# A helical minibinder for wasp integrin beta-like protein 1

The site on integrin beta-like protein 1 from Vespidae posed a mixed chemical problem. A largely hydrophobic helix lay beside a cysteine-rich region of strands and loops, where nonpolar side chains were interspersed with charges and exposed backbone. A 71-residue binder, made of two helices joined by a loop, had to meet both surfaces. All structures and binding effects described here were computed, not observed.

Target sequence: MLRKITTTTIFLLIFVYCRAQEDLCAERQPQKLSNAIDDCRPHNTTAKVCNDRGECICGFCVCFYRPDPAERIYGKYCECDNYSCDRAAGKLCSGHGVCDCGACRCFDGWTGTACECNATTLTCIDPQNREKKCNDHGDCLCGECHCHADEHGKYVGKYCESYTKYENSTEVNN

Starting binder: DEEILIEIIITLIELIIVAVKMRIVKRRIKDILNGGGNNNSEAAQKQAHKLEKLQKEEKRLQKKLIKLIKQ

Modelled complex:
């Protein structure tokens, strides 16, 4: 008698547990819910569910909370964040941009993947020749002149204002 | 063994409690998302964190139950 009561109780508890497991999401879109986990992946079966950064609930990714409240994970598949962008000098986007979906959006006057490059051309203009960047003998990149060279020598100086011949006719790296 | 059967009953009750809690959390998330809520909102993320904890507890209890049945 006690063993039969205990066994009956176990079967009743299993039944109650199974009823509690019924998926609320199935009521609204049954055909979609048969593959609901696949709705939490970009178009292929090898992609991670919610980029391993969220929970798939009723075919929707809900992204995990970060310990640092300034850090956010977002996007339909939790594929974006505001904290994983490139850094320069130990700062996110070099302090000259906003990290958006893993890519820096640089402030005006900055470029480069970590916004490390000052895009101004003013520092490339020779005070003695204000019409030409790098005296037309170099490329102005990141606010600095990168002087041209040929097989006989190279342009030198902050504004590429001088020309120096090679001692042993070697290729200039610079 | 009566001790094992009692522990099975206790574990099943614990599983039912966790399942009911998970159902409540899933309902809240569904309401947030169906109300035009953002899947990135603090409210949705807090509930998803609760759900994650409950799912881990359910897995632990399921493993415990399987061990008890195999005894």
């Amino acid at each position: 008698m006690l063993r039969k009561i205990t066994t009956t109780t176990i079967f009743l508890l299993i039944f109650v547990y199974c009823r509690a497991q019924e998926d609320l999401c199935a009521e609204r879109q049954p055909q979609k819910l048969s593959n609901a986990i696949d709705d939490c992946r970009p178009h292929n079966t090898t992609a991670k569910v919610c980029n391993d950064r969220g929970e798939c609930i009723c075919g929707f990714c809900v992204c995990f909370y970060r310990p640092d409240p300034a850090e956010r994970i977002y996007g339909k598949y939790c594929e974006c964040d505001n904290y994983s962008c490139d850094r320069a000098a130990g700062k996110l986007c070099s302090g000259h941009g906003v990290c958006d979906c893993g890519a820096c959006r640089c402030f005006d006057g900055w470029t480069g993947t970590a916004c490390e490059c000052n895009a101004t051309t003013l520092t490339c203009i020779d005070p003695q020749n204000r019409e030409k960047k790098c005296n037309d003998h170099g490329d102005c990149l990141c606010g600095e002149c990168h002087c041209h060279a040929d097989e006989h020598g190279k342009y030198v100086g902050k504004y590429c204002e001088s020309y120096t011949k090679y001692e042993n006719s070697t290729e200039v790296n610079n | 063994d009566e001790e094992i059967l009692i522990e099975i009953i206790i574990t099943l009750i614990e599983l039912i409690i966790v399942a009911v809690k998970m159902r409540i959390v899933k309902r809240r998330i569904k309401d947030i998302l169906n109300g035009g809520g953002n899947n990135n909102s603090e409210a949705a993320q807090k509930q998803a964190h609760k759900l994650e904890k409950l799912q881990k507890e359910e897995k632990r209890l399921q493993k415990k139950l399987i061990k008890l049945i195999k005894q």

Each step applied a set of changes to the template, meaning the best design so far, and was compared with it. Changed residues always belong to the binder.

## The second helix and the target's strands

Step 1 combined Ala48Leu, His49Lys and Glu52His, which presumably made the binder superior to the starting template. Ala48 had touched only the target's Val62, whereas leucine also reached Glu55 and Ile57. Glu52 had grazed the target's Phe64, while His52 hydrogen-bonded to Glu55. Position 49 had no steady contact in either form. Fuller packing and the removal of an acid near a target acid were both plausible benefits, but neither was isolated. All three changes were carried forward.

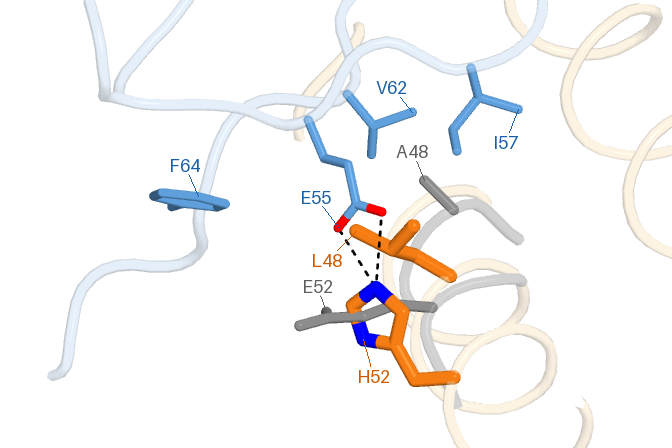
Ala48Leu and Glu52His near target Glu55, Ile57, Val62 and Phe64, with old side chains gray, new ones orange and target residues blue. The close-ups each come from a single predicted structure, whose polar contacts are dashed; the description keeps to bonds found in a majority of the models.

## The first helix and the connecting loop

With Leu5Asp and Lys30Leu installed in step 2, the binder was predicted to be about equivalent, and the template stayed. Near the start of the first helix, Asp5 kept leucine's contact with target Ile10 but lost Thr6. Further along, Lys30 had rested on target Phe60, whereas Leu30 lay against Leu24, Ile57 and Cys58. That nonpolar patch looked suited to leucine, so a gain there may have been offset at position 5.

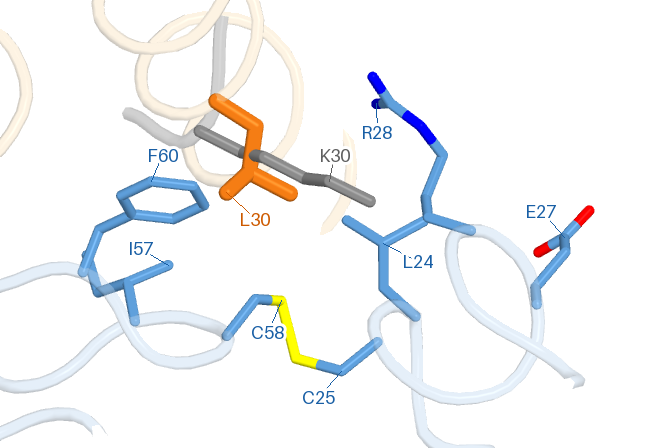
Lys30Leu among target Leu24, Ile57, Cys58 and Phe60.

Under step 3's Leu5Phe and Lys30Phe, the modelled interaction was essentially unaffected, and neither change was kept. Phe5 touched target Thr6 but no longer Ile10, and Phe30 added Cys58 to the existing Phe60 contact. Aromatic rings apparently fitted at both positions without a net benefit.

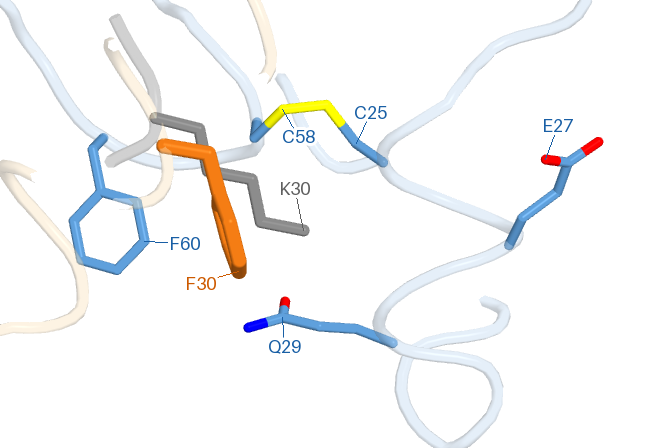
Lys30Phe beside target Cys58 and Phe60.

With the template as the baseline, step 4's Ala19Phe, Asn39Phe and Leu48Val sharply lowered predicted affinity and were discarded. The binder could not be placed reliably, leaving only the old contacts to interpret. Ala19 had sat against target Tyr17 and Ala20, and Leu48 against the strands. Asn39, in the loop, had hydrogen-bonded to the target backbone at Cys61 and Gly75, and its own backbone had paired with Cys63. Phenylalanine has no side-chain group for such bonds, though crowding at 19 or lost packing at 48 could also have mattered.

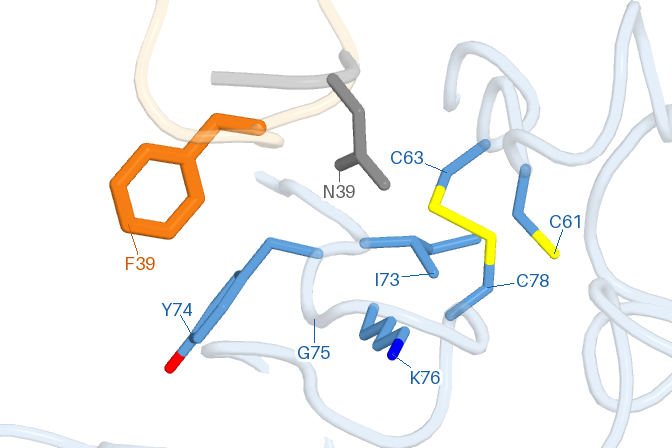
Asn39Phe and the target region around Cys61, Cys63 and Gly75.

Step 5 modelled Ile9Val, Ile16Ala and Ala19Ser, which appeared to impair binding and were dropped. Val9 retained target Thr9, Ile10 and Leu13 but lost Thr6. Ile16 had packed against Leu13, Val16 and Tyr17, while alanine only brushed the latter two. Ser19 kept alanine's contacts and added a hydrogen bond to target Gln21. That bond probably could not repay the nonpolar surface removed between the helices.

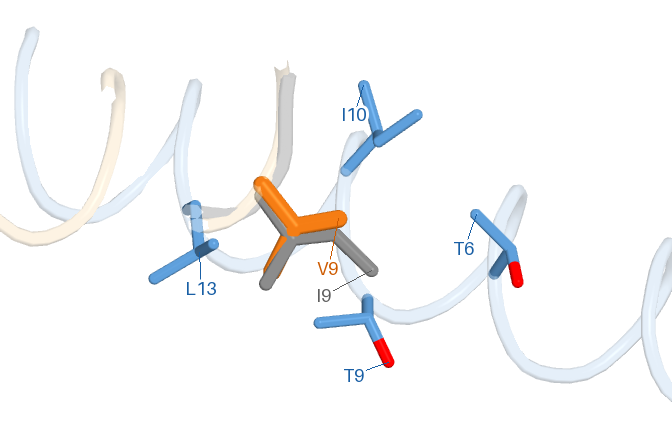
Ile9Val against target Thr6, Thr9, Ile10 and Leu13.

For step 6, Leu15Trp and Asn38Gln presumably left the binder inferior to the template, which was retained. Trp15 lay on target Tyr17 as leucine had, and Gln38 lost asparagine's faint contact with Arg72 and Tyr74. The binder's Gln62 also lost its hydrogen bond to Tyr17, and Leu5 and Asn40 lost some packing. The large indole may have disturbed the surroundings of Tyr17 without finding another partner.

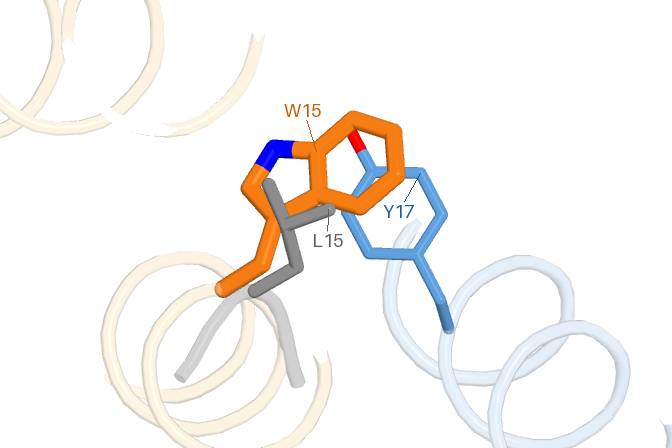
Leu15Trp next to target Tyr17.

## The strand-facing surface and the ends of the first helix

With Gly35Ala, Ala44Val and Leu48Ser installed in step 7, the binder was expected to perform about equally, so the template stood. Position 35 made no steady contact before or after, and Val44 lost alanine's light touch on target Val62. Ser48 gave up leucine's packing and only grazed Val62. Meanwhile, the binder's Lys26 formed a salt bridge with target Glu55, and its Ile29 moved from Ile57 to Val62. These shifts may have compensated, and they suggested that Leu48 was not essential.

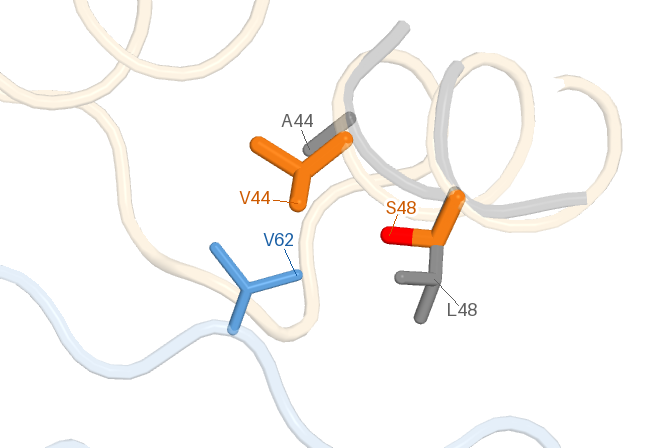
Leu48Ser and Ala44Val near target Val62, with the old binder laid onto the new pose.

Under step 8's Leu5Tyr and Lys30Arg, the computed interaction was again roughly unaffected, and the pair was not adopted. Tyr5 kept target Ile10 and lost Thr6, while Arg30 touched Cys58 as well as Phe60. Like lysine, arginine seemed to serve here through packing, since it formed no salt bridge.

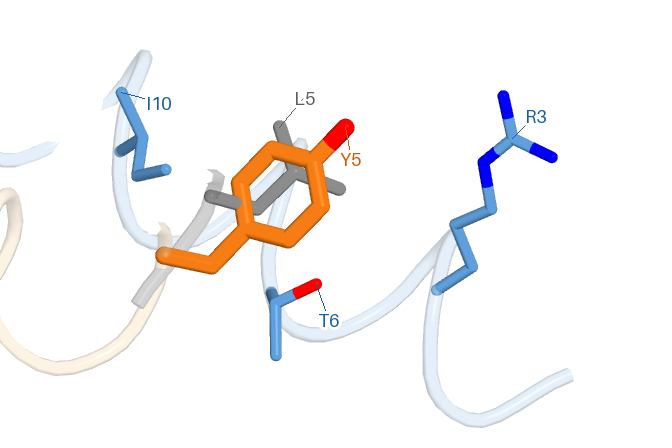
Leu5Tyr near target Arg3, Thr6 and Ile10.

Step 9's Ala19Leu, Ile29Leu and Leu33His kept predicted affinity near baseline and did not replace the template. Leu19 extended beyond target Tyr17 and Ala20 to Gln21 and Leu24. Leu29 added Phe60 to its Ile57 contact, and His33 stayed on Phe60. However, the binder's Ile16 lost target Leu13, and Asn34 and Asn40 also lost packing. The changes seemed to redistribute contact more than improve it.

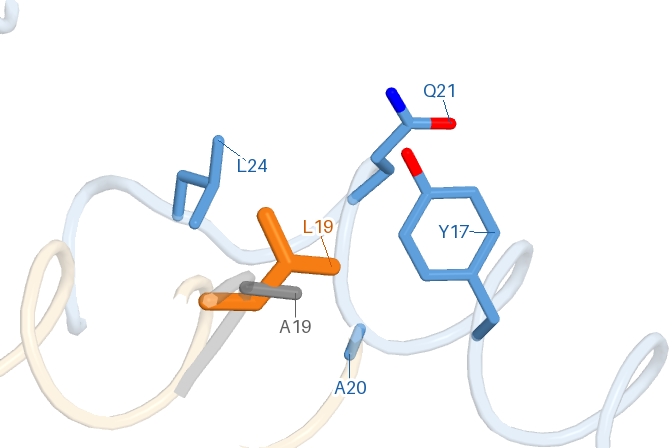
Ala19Leu with target Tyr17, Ala20, Gln21 and Leu24.

## The loop and the flanking polar contacts

Step 10 modelled Ile16Phe, Arg23His and Asn39Val, which appeared to impair binding severely and were rejected. No trustworthy arrangement of the complex emerged. Phenylalanine may have been too bulky where Ile16 had met target Leu13, Val16 and Tyr17. Histidine may have been too short to reproduce Arg23's bond to the Glu22 backbone and its packing on Leu24. Valine removed the hydrogen-bonding amide at 39. Any of these could have contributed.

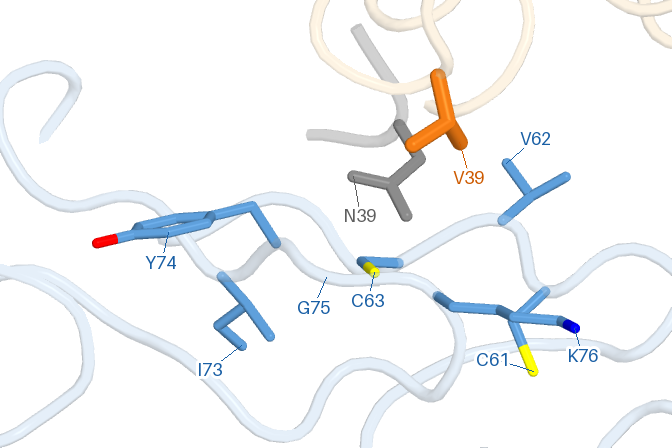
Asn39Val and the target region around Cys61, Cys63 and Gly75.

In step 11, Leu5Ile, Ile29Met and Asn39Tyr presumably made the binder inferior, and the template was unchanged. Ile5 kept only target Thr6, and Met29 stayed on Ile57. Tyr39 packed against Phe60 and abandoned asparagine's bonds to Cys61, Cys63 and Gly75, while the neighbouring binder residue Asn40 let go of Ile73. Ring packing seemed a poor exchange for the loop's polar attachment.

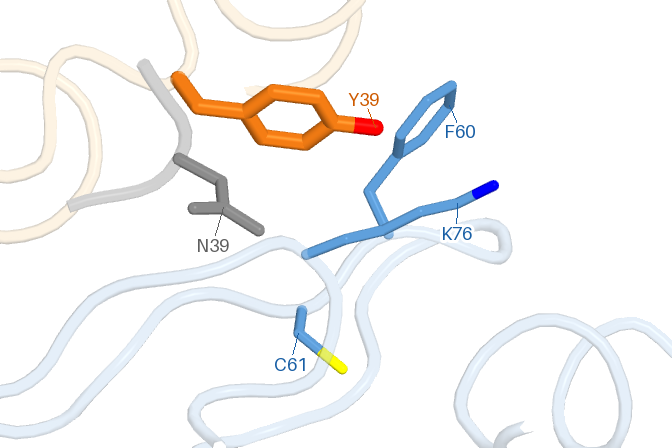
Asn39Tyr near target Phe60, Cys61 and Lys76, with the old binder laid onto the new pose.

With Glu2Asn, Ala44Asn and Glu58Gln installed in step 12, the binder was predicted to be inferior, and none was retained. Position 2, which had lightly touched target Leu2, Arg3 and Thr6, now brushed only Arg3. Position 44 still grazed Val62. In the second helix, Gln58 preserved glutamate's hydrogen bonds to target Tyr17 and Gln21. The contacts did not explain the decline, although a neutral amide generally accepts hydrogen bonds less strongly than a carboxylate.

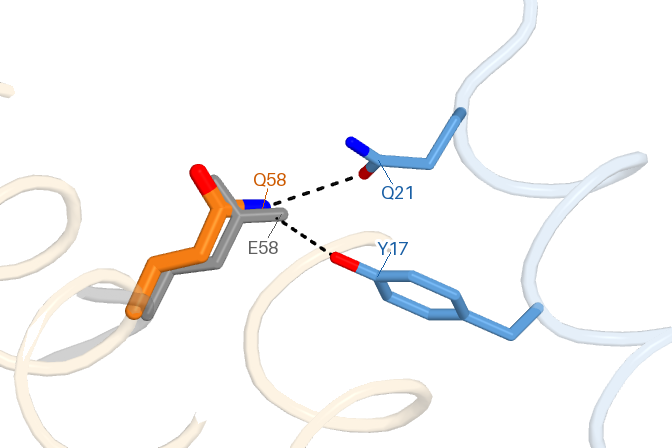
Glu58Gln facing target Tyr17 and Gln21.

Under step 13's Arg23Lys, Leu33Tyr and Asn38Arg, the predicted interaction was about the same, and the template remained. Lys23 kept arginine's contacts with target Glu22 and Leu24 and added packing and a backbone bond at Ala20. Tyr33 stayed on Phe60 and bonded to the Cys61 backbone, while Arg38 lost asparagine's faint contacts. The binder's Asn39 lost its bonds to Cys61 and Cys63, so tyrosine may partly have taken over its role.

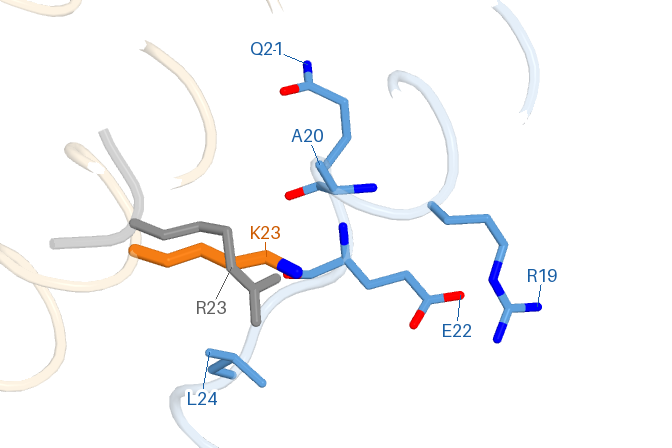
Arg23Lys beside target Ala20, Glu22 and Leu24.

## The Phe60 patch and the adjoining backbone

With the template as the baseline, step 14's Lys30Leu and Asn39Gln greatly raised predicted affinity, and both were carried forward. Where lysine had touched only target Phe60, Leu30 packed against Leu24, Ile57, Cys58 and Phe60. Gln39 bonded to the backbone of Cys61 and Cys63, gave up Gly75, and packed on Cys63 and Tyr74. Its extra methylene plausibly added reach while preserving the amide. Salt bridges also formed from binder Arg23 to target Glu27 and from binder Lys26 to target Glu55. Lys30Leu had brought no net gain alongside Leu5Asp, so the improvement could have come from glutamine, from leucine without that partner, or from both.

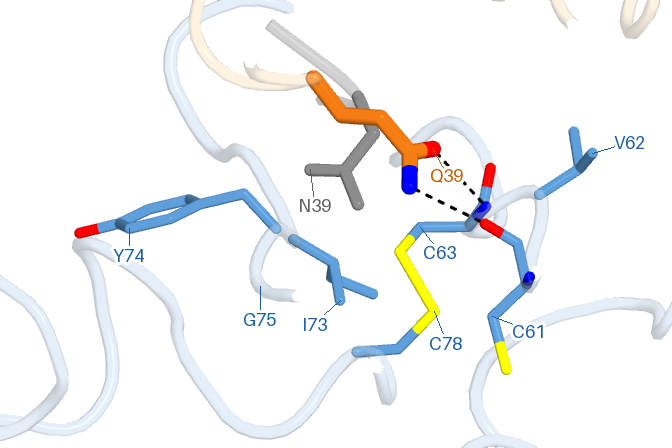
Asn39Gln among target Cys61, Cys63, Tyr74 and Gly75.

Step 15 modelled Leu5Glu and Leu30Gln on this new template; they appeared to impair binding greatly and were not kept. Glu5 traded packing on target Ile10 for a salt bridge with Arg3 and a hydrogen bond to Thr6. Gln30 retained Cys58 and Phe60 but lost Leu24 and Ile57, and the bridge from binder Lys26 to target Glu55 disappeared. Reduced nonpolar burial at 30 was a plausible cause, though the change at 5 was not tested separately.

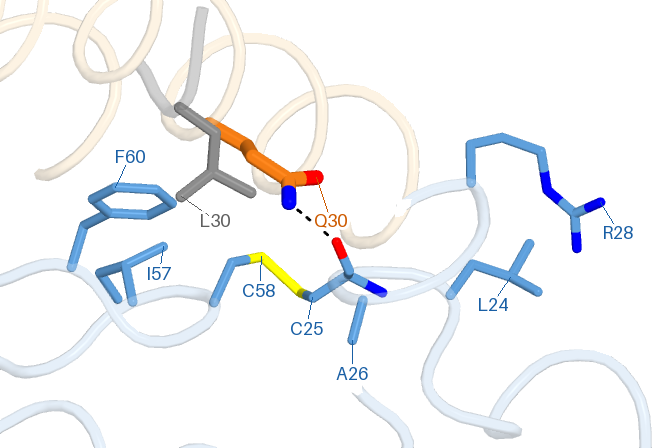
Leu30Gln near target Leu24, Ile57, Cys58 and Phe60.

## The interface as a whole

The best design came from step 14. It carried Lys30Leu, Asn39Gln, Ala48Leu, His49Lys and Glu52His, and was predicted to bind far better than the start, with a confidently modelled interface. In that model, binder Lys49 and His52 packed on target Tyr65 and Leu48 had no steady contact, so the contacts seen in step 1 had not persisted.

Final binder: DEEILIEIIITLIELIIVAVKMRIVKRRILDILNGGGNQNSEAAQKQLKKLHKLQKEEKRLQKKLIKLIKQ

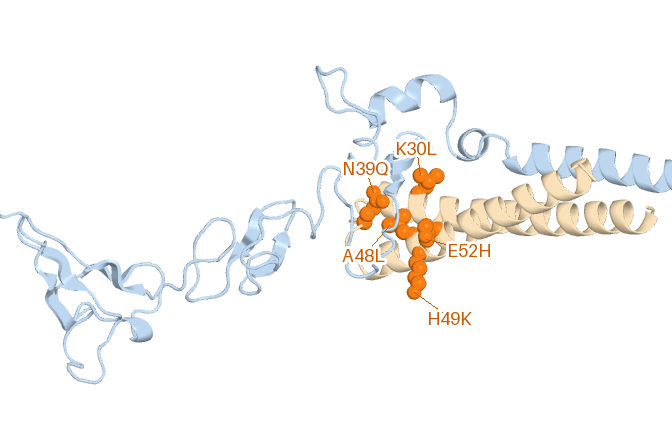
The whole final complex, with the target pale blue, the binder pale orange and side chains that differ from the start as orange spheres.

The predictions favored an aliphatic face on the binder's first helix, with Ile9, Leu12, Leu15 and Ile16 covering the target helix from Thr6 to Tyr17. They favored leucine at 30, spanning target Leu24, Ile57, Cys58 and Phe60, together with glutamine at 39, bonding to the Cys61 and Cys63 backbone. Around these, basic binder residues at 23 and 26 met target Glu27 and Glu55, and binder Glu58 and Gln62 hydrogen-bonded to target Tyr17. Positions 5, 33 and 48 accepted varied side chains in some combinations.

The predictions disfavored designs with aromatic or branched nonpolar residues at 39, alanine or phenylalanine at 16, tryptophan at 15, or glutamine at 30 or 58. Each of those came with other changes, so the warnings remained inferences. The most consistent preference was for a hydrogen-bonding amide at 39, backed by close-fitting nonpolar side chains along the first helix.